# Reading the interface between a minibinder and a Fusobacterium glycosyltransferase

The target is a family 4 glycosyltransferase from Fusobacterium, or possibly one domain of it. The binding site spans two loop regions, a neighbouring helix and the tail of the chain, and a 91-residue minibinder lays two helices across it.

Target sequence: MDNLVCSKKRHKEIRLIYVGSIDKNKNIITTILACKKLLLKGYKVQFTIIGNIKIKINELNENFIKYIPYSPKEEIRKYFIESDIFVMPSRYETFGLVYAEALSQGLPVIYTRGQGFDGQIPDGEVGYSVEYNDVNEIVEKIILIYNNYDSYSSKIKNYIDKFNWENIADDYKMIYDSIMVKKWKIKF

Starting binder sequence: SKRNKKGMSPEEIAETEAEEAQEREDDKAFLAKLIETLPRLFILLAEILAEIASGKGSKKEQAREKRIFAIIIARIFSFIEMIGNTIKKLQ

The two are predicted to dock like this:
Amino acid sequence: MDNLVCSKKRHKEIRLIYVGSIDKNKNIITTILACKKLLLKGYKVQFTIIGNIKIKINELNENFIKYIPYSPKEEIRKYFIESDIFVMPSRYETFGLVYAEALSQGLPVIYTRGQGFDGQIPDGEVGYSVEYNDVNEIVEKIILIYNNYDSYSSKIKNYIDKFNWENIADDYKMIYDSIMVKKWKIKF
Amino acid sequence: SKRNKKGMSPEEIAETEAEEAQEREDDKAFLAKLIETLPRLFILLAEILAEIASGKGSKKEQAREKRIFAIIIARIFSFIEMIGNTIKKLQ
């Protein structure tokens, strides 16, 4: 017997999240700059960053950042529940597995225009594409999602329910492993 | 990609040009990765088509196979677009 699943609600502060390894490609500094602009505009902001650092980032000491070097999978779900928007303006992204994972947890996503996730779902349905280094566009899209949060939450819930999105995320990972991790056969 | 250098100091210009050169090298590396990977997607496509044609498995398993096929097709188109866009950036 299925439990009733409620749409996700936004928090009083804008709570951004990123989960994954942290290298130059993930462009975390651009997202941090977007947070600073949101603060200057009068918003309350928290940015949760979970993962292994592979580059030097002095900005992780900002008081609006919650950095977690490691978290087991069950605890990551807790951080998704506490967050509003997943943001990853990677310069290069072939698949964007982590966007599918964030969507499966009910979070709207901000993803890079012209990279592998762009075009998988129509832009504006579950989030927005942005130019990877455009701080102002990222700020604009965060505000747009935040101010219309119930609409995005409802659309994402429909995708989760209708398309069995957790299985889709697993399918994405299987394909990624087959072509990117040099496991060059599908095993069913 | 070129940035506006008007009003910059010589040191700022040099730093900007180094960043642009690195970005060009990163674009080349990404392009090479895409071109190297694309044939694997076609191999995967052939494999999933063989599974679908076999008609084996439960209704749930067959539905998964069709979903995987659709994902692979979308990935092939996305890779072709990314290759084209990256080539254009390098011109």

The target's loops present Y92, T94, F95 and the stretch from G114 to Q120. Its helix offers the acidic D171 beside the hydrophobic I175 and I179, and its tail ends in F188.

Every structure and binding change here is computed rather than measured. Substitutions are always in the binder, and each design is built on and compared with the baseline, the best design so far.

## 1. L41M and R75P

Problem: L41 rests on target I179. R75 lies against target F95 and hydrogen-bonds to Q120 and the backbone of T94 and G116. What happens with L41M and R75P?

Solution: The predicted loss is large, and the binder can no longer be placed reliably. Proline is the likelier cause, since it cannot make those bonds and tends to break helices, but the two substitutions are not separated. The starting design remains the baseline.

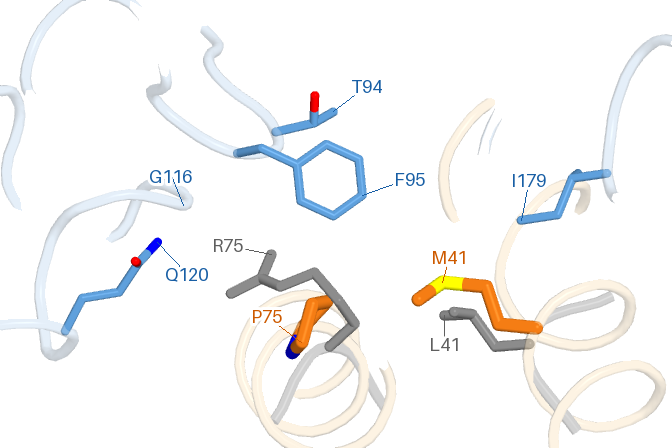
R75P and L41M, with old side chains in gray, new ones in orange, and target T94, F95, G116, Q120 and I179 in blue. The close-ups each come from a single predicted structure, whose polar contacts are dashed; the text follows the consensus of the predictions, so the two can differ.

## 2. R40W and R75L

Problem: R40 touches target I179, while R75 bonds to both target loop regions. How does the binder fare with R40W and R75L?

Solution: The pair brings a predicted gain and becomes the baseline. W40 keeps target I179 and reaches F188. L75 gives up the hydrogen bonds and sits against target F95 and I175. Covering these hydrophobic residues with uncharged side chains plausibly helps, though neither substitution can claim the credit alone.

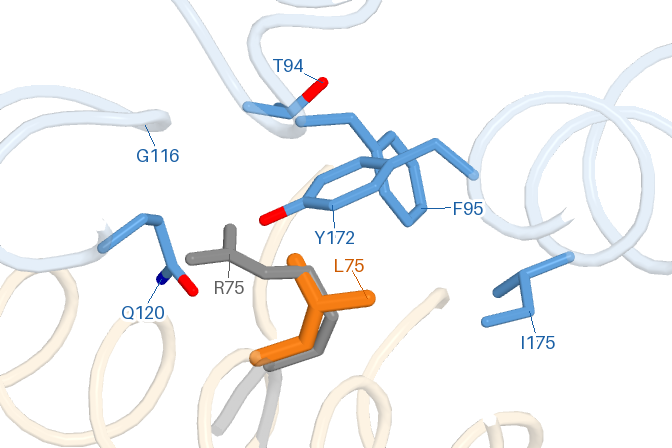
R75L beside target T94, F95, G116, Q120, Y172 and I175.

## 3. F30W and F79V

Problem: F30 nestles among target Y92, E93, T94 and Q115, and F79 covers target T94 and F95. What follows when F30W enlarges one and F79V shrinks the other?

Solution: A predicted loss follows. W30 keeps its predecessor's contacts except target Q115, and V79 has no stable contact with the target. Thinner packing on the loops, at either position, may be responsible.

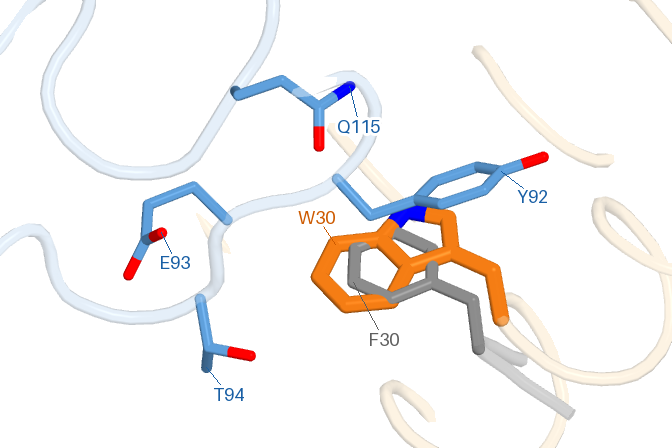
F30W with target Y92, E93, T94 and Q115.

## 4. F30Y and F79H

Problem: The same two phenylalanines both touch target T94. F30Y and F79H keep rings there but add polar atoms. How does the interface respond?

Solution: It suffers a large predicted loss. Y30 keeps target Y92 and hydrogen-bonds to Q115, but leaves E93 and T94. H79 keeps target T94 and loses F95. The new hydrogen bond apparently cannot repay the lost packing and the cost of burying polar groups.

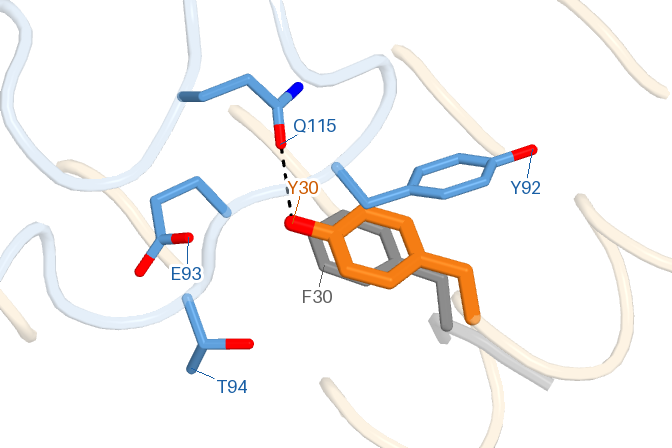
F30Y alongside target Y92, E93, T94 and Q115.

## 5. F30L and E47Q

Problem: F30 sits against the target loops around Y92 and Q115, whereas E47 only grazes target F188. What should we expect of F30L with E47Q?

Solution: This is a large predicted loss, with no dependable bound arrangement to inspect. Because E47 makes so little contact, suspicion falls on removing the ring at position 30, although the change in charge could also matter.

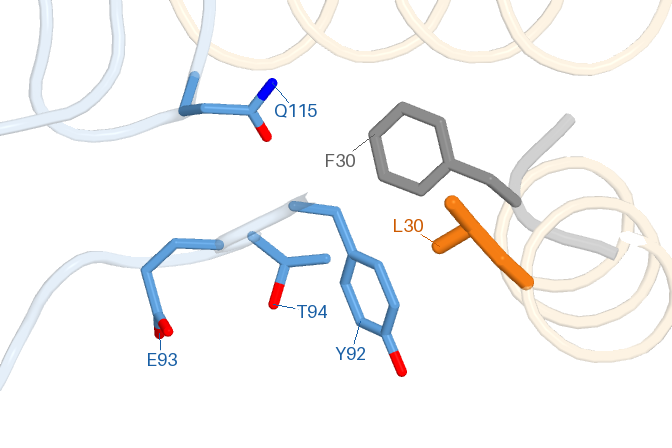
F30L near target Y92, E93, T94 and Q115.

## 6. W40L

Problem: W40 lies on target I179 and F188. What does the smaller side chain of W40L do?

Solution: Predicted binding is essentially unchanged, and the baseline keeps W40. L40 touches target I179 and W184, while binder I43 and E65 pick up target W184 and F188, respectively. Leucine seems able to supply enough hydrophobic surface here.

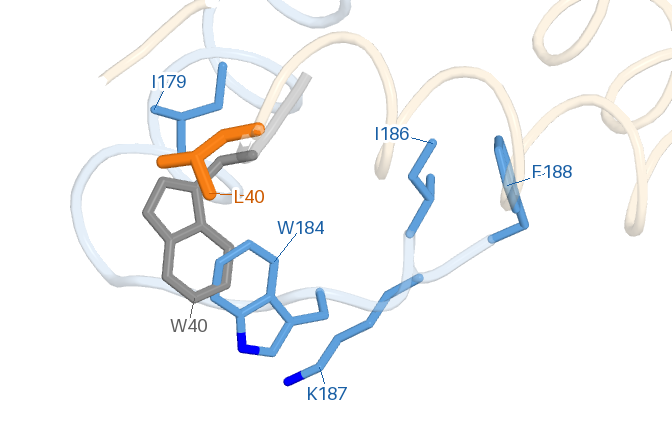
W40L with target I179, W184, I186, K187 and F188.

## 7. E47N and F79L

Problem: E47 brushes target F188, and F79 presses on target T94 and F95. Where do E47N and F79L take the design?

Solution: They lead to a predicted loss. N47 skims target W184, and L79 holds target F95 without T94. Binder F30 and K33 also lose target T94, and binder D27 loses its salt bridge to target R91. A looser fit along this loop may outweigh a new contact between binder W40 and target K182.

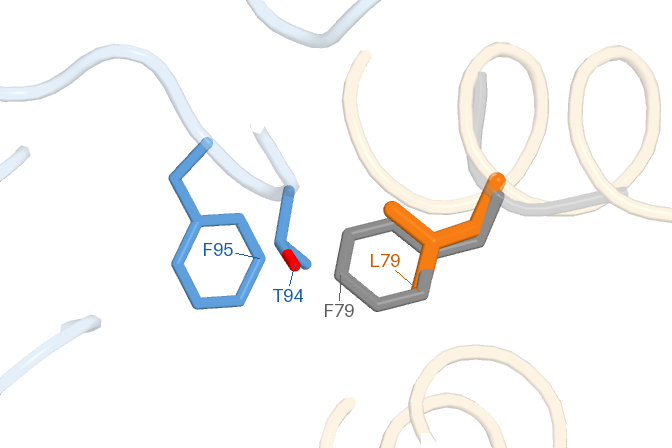
F79L beside target T94 and F95.

## 8. D27P and L44K

Problem: D27 pairs with target R91 and hydrogen-bonds to Y92. L44 leans on target S178 and I179. What comes of D27P and L44K?

Solution: The result is a large predicted loss, and the binder's placement becomes uncertain. Either substitution could account for it: proline removes polar contacts and strains a helix, while lysine brings charge to a largely hydrophobic patch.

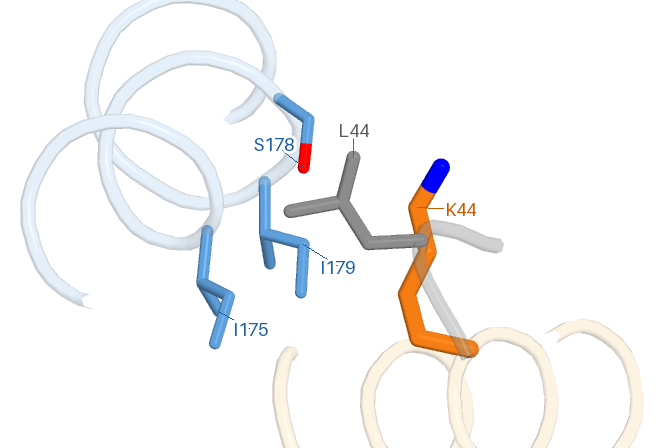
L44K with target I175, S178 and I179.

## 9. M82L

Problem: M82 reaches target T94, Q115 and G116. Does M82L, which keeps the position hydrophobic, make a difference?

Solution: It does, giving a predicted loss. L82 retains only target Q115. Methionine's flexible, unbranched chain probably fits between the two loops in a way that leucine cannot.

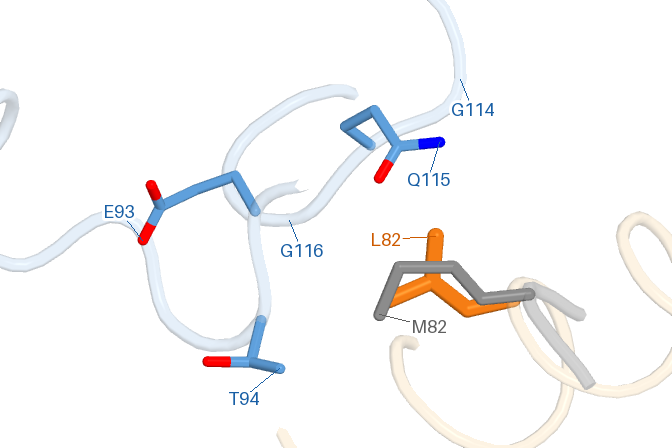
M82L among target E93, T94, G114, Q115 and G116.

## 10. F30V and W40T

Problem: F30 contacts the target loops, including Y92, and W40 contacts target I179 and F188. What is the effect of F30V and W40T?

Solution: A large loss is predicted, and no trustworthy complex emerges. Both replacements are small and branch close to the backbone, so they may cost helix stability as well as contact surface.

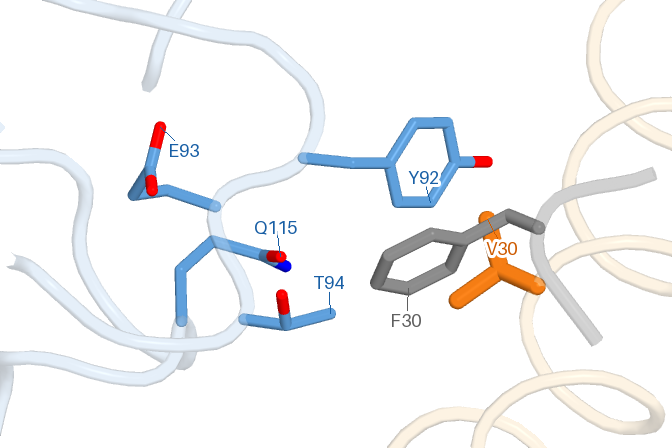
F30V next to target Y92, E93, T94 and Q115.

## 11. E81R

Problem: E81 has no consistent contact with the target. What happens when E81R reverses its charge?

Solution: There is a predicted gain, and E81R joins R40W and R75L in the baseline. R81 lies against target G114 and hydrogen-bonds to the backbone of Q115 and D118. Nearby, binder S78 gains a bond to the backbone of target G116. Arginine likely suits this loop because it has reach and can donate hydrogen bonds to backbone carbonyls, which glutamate cannot.

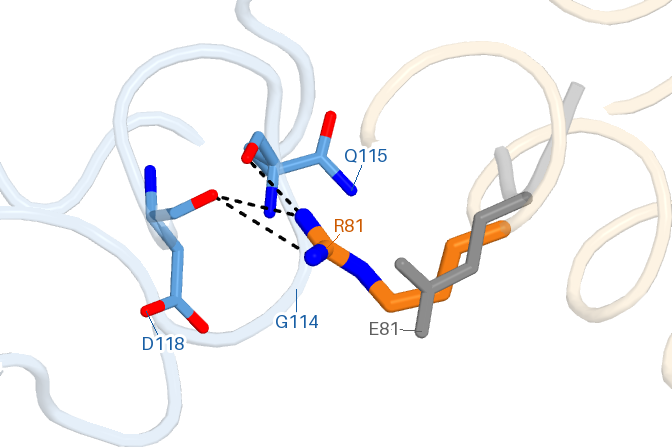
E81R with target G114, Q115 and D118.

## 12. W40L and F69A

Problem: In this baseline W40 touches target I179 and I186, and F69 has no lasting target contact. How do W40L and F69A compare?

Solution: The prediction is about level, so neither is carried forward. L40 meets target I179, K182 and K183, A69 stays off the interface, and binder E36 loses a salt bridge to target K183. As in design 6, the contact with target I179 persists while those with the tail seem interchangeable.

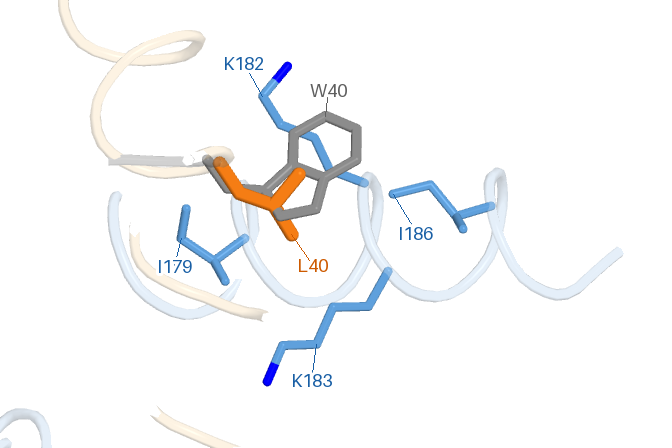
W40L beside target I179, K182, K183 and I186.

## 13. L75Y and F79I

Problem: L75 now contacts target F95 and Q120, and F79 contacts target T94 and F95. What if L75Y adds a ring while F79I removes one?

Solution: Together they yield a predicted gain, and both enter the baseline. Y75 hydrogen-bonds to the backbone of target F95 and fits among F95, G116, Q120, Y172 and I175. I79 hardly reaches target T94. The contacts suggest that tyrosine, by spanning the target's loops and helix, more than offsets the packing lost at position 79, though it is not tested alone.

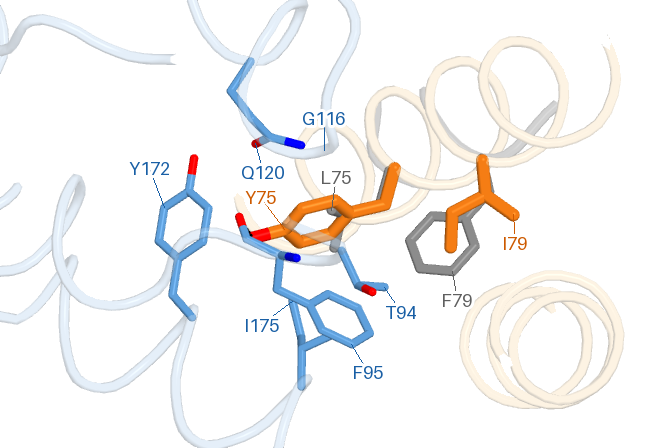
L75Y and F79I with target T94, F95, G116, Q120, Y172 and I175.

## 14. L34F and S78T

Problem: L34 just brushes target T94. S78 sits against target G116 and bonds to the backbone of G116 and D118. What does the added bulk of L34F and S78T do?

Solution: It produces a large predicted loss, without a reliable structure to explain why. Threonine's extra methyl may crowd the target backbone, or phenylalanine may not fit at position 34. The baseline stands.

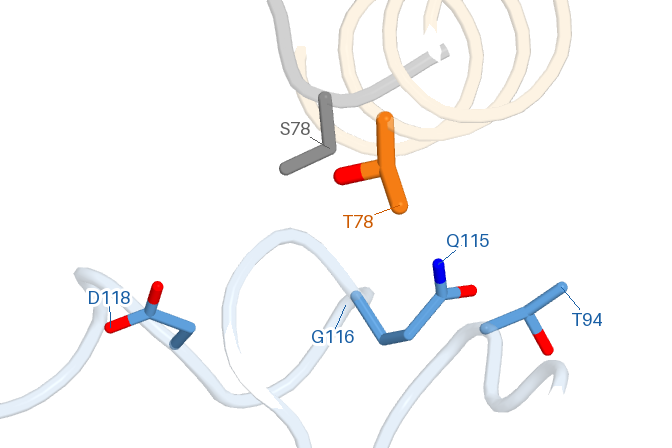
S78T near target T94, Q115, G116 and D118.

## 15. E36W and I68R

Problem: E36 now makes no regular target contact, while I68 touches target D171, M174, I175 and F188. How do E36W and I68R perform?

Solution: Predicted binding holds about steady, and neither is kept. W36 finds target K183 and W184. R68 keeps target M174 and forms a salt bridge with D171, but leaves I175 and F188. Binder L44 and I48 also lose contacts with the target's tail, so the new and lost interactions may roughly cancel.

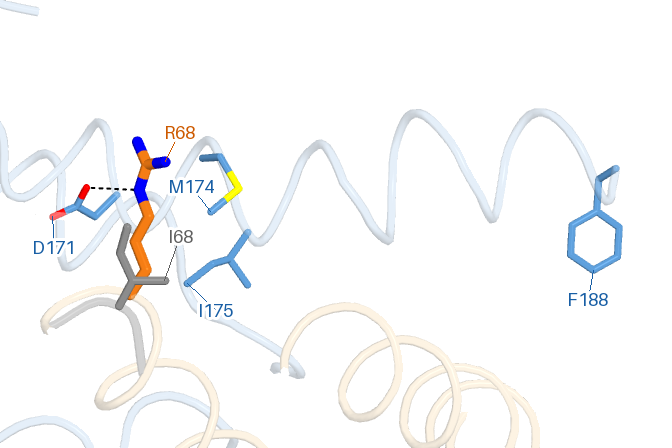
I68R with target D171, M174, I175 and F188.

## What the target asks of a binder

Design 13 is the best overall, with a large predicted gain over the start. Relative to that sequence, it carries R40W, R75Y, F79I and E81R.

Final binder sequence: SKRNKKGMSPEEIAETEAEEAQEREDDKAFLAKLIETLPWLFILLAEILAEIASGKGSKKEQAREKRIFAIIIAYIFSIIRMIGNTIKKLQ

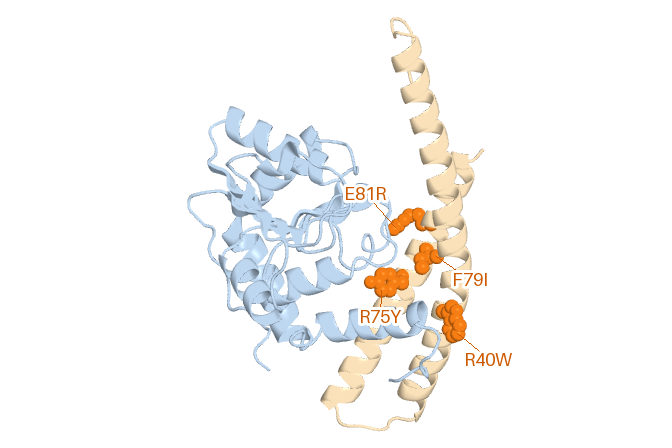
The final complex, with the target in pale blue, the binder in pale orange, and side chains that differ from the start as orange spheres.

The predictions favor a binder that engages the backbone of the target's loops while covering the hydrophobic face of its helix. At binder position 75, tyrosine does both. Along the target loop from G114 to Q120, they favor a long hydrogen-bond donor, arginine, at 81 and methionine over leucine at 82, with the small S78 bonding close by.

At target Y92, the favored arrangement retains binder F30 and D27. Every design replacing F30 shows a predicted loss, although each carries a second substitution. Replacing binder F79 accompanies a predicted gain only when isoleucine arrives together with Y75.

Along the target's helix and tail, the modelled interface relies on hydrophobic binder residues L41, L44, I48, I68, I71 and I72, while binder R64 and R67 pair with target D171. Most of these are not varied. Binder position 40 accepts tryptophan or leucine, and 68 tolerates arginine, at least alongside W36.

The paired substitutions, though they cannot assign individual blame, argue against proline within the binder's helices, charge at 44, polar rings at 30 and 79, and extra bulk at 34 and 78.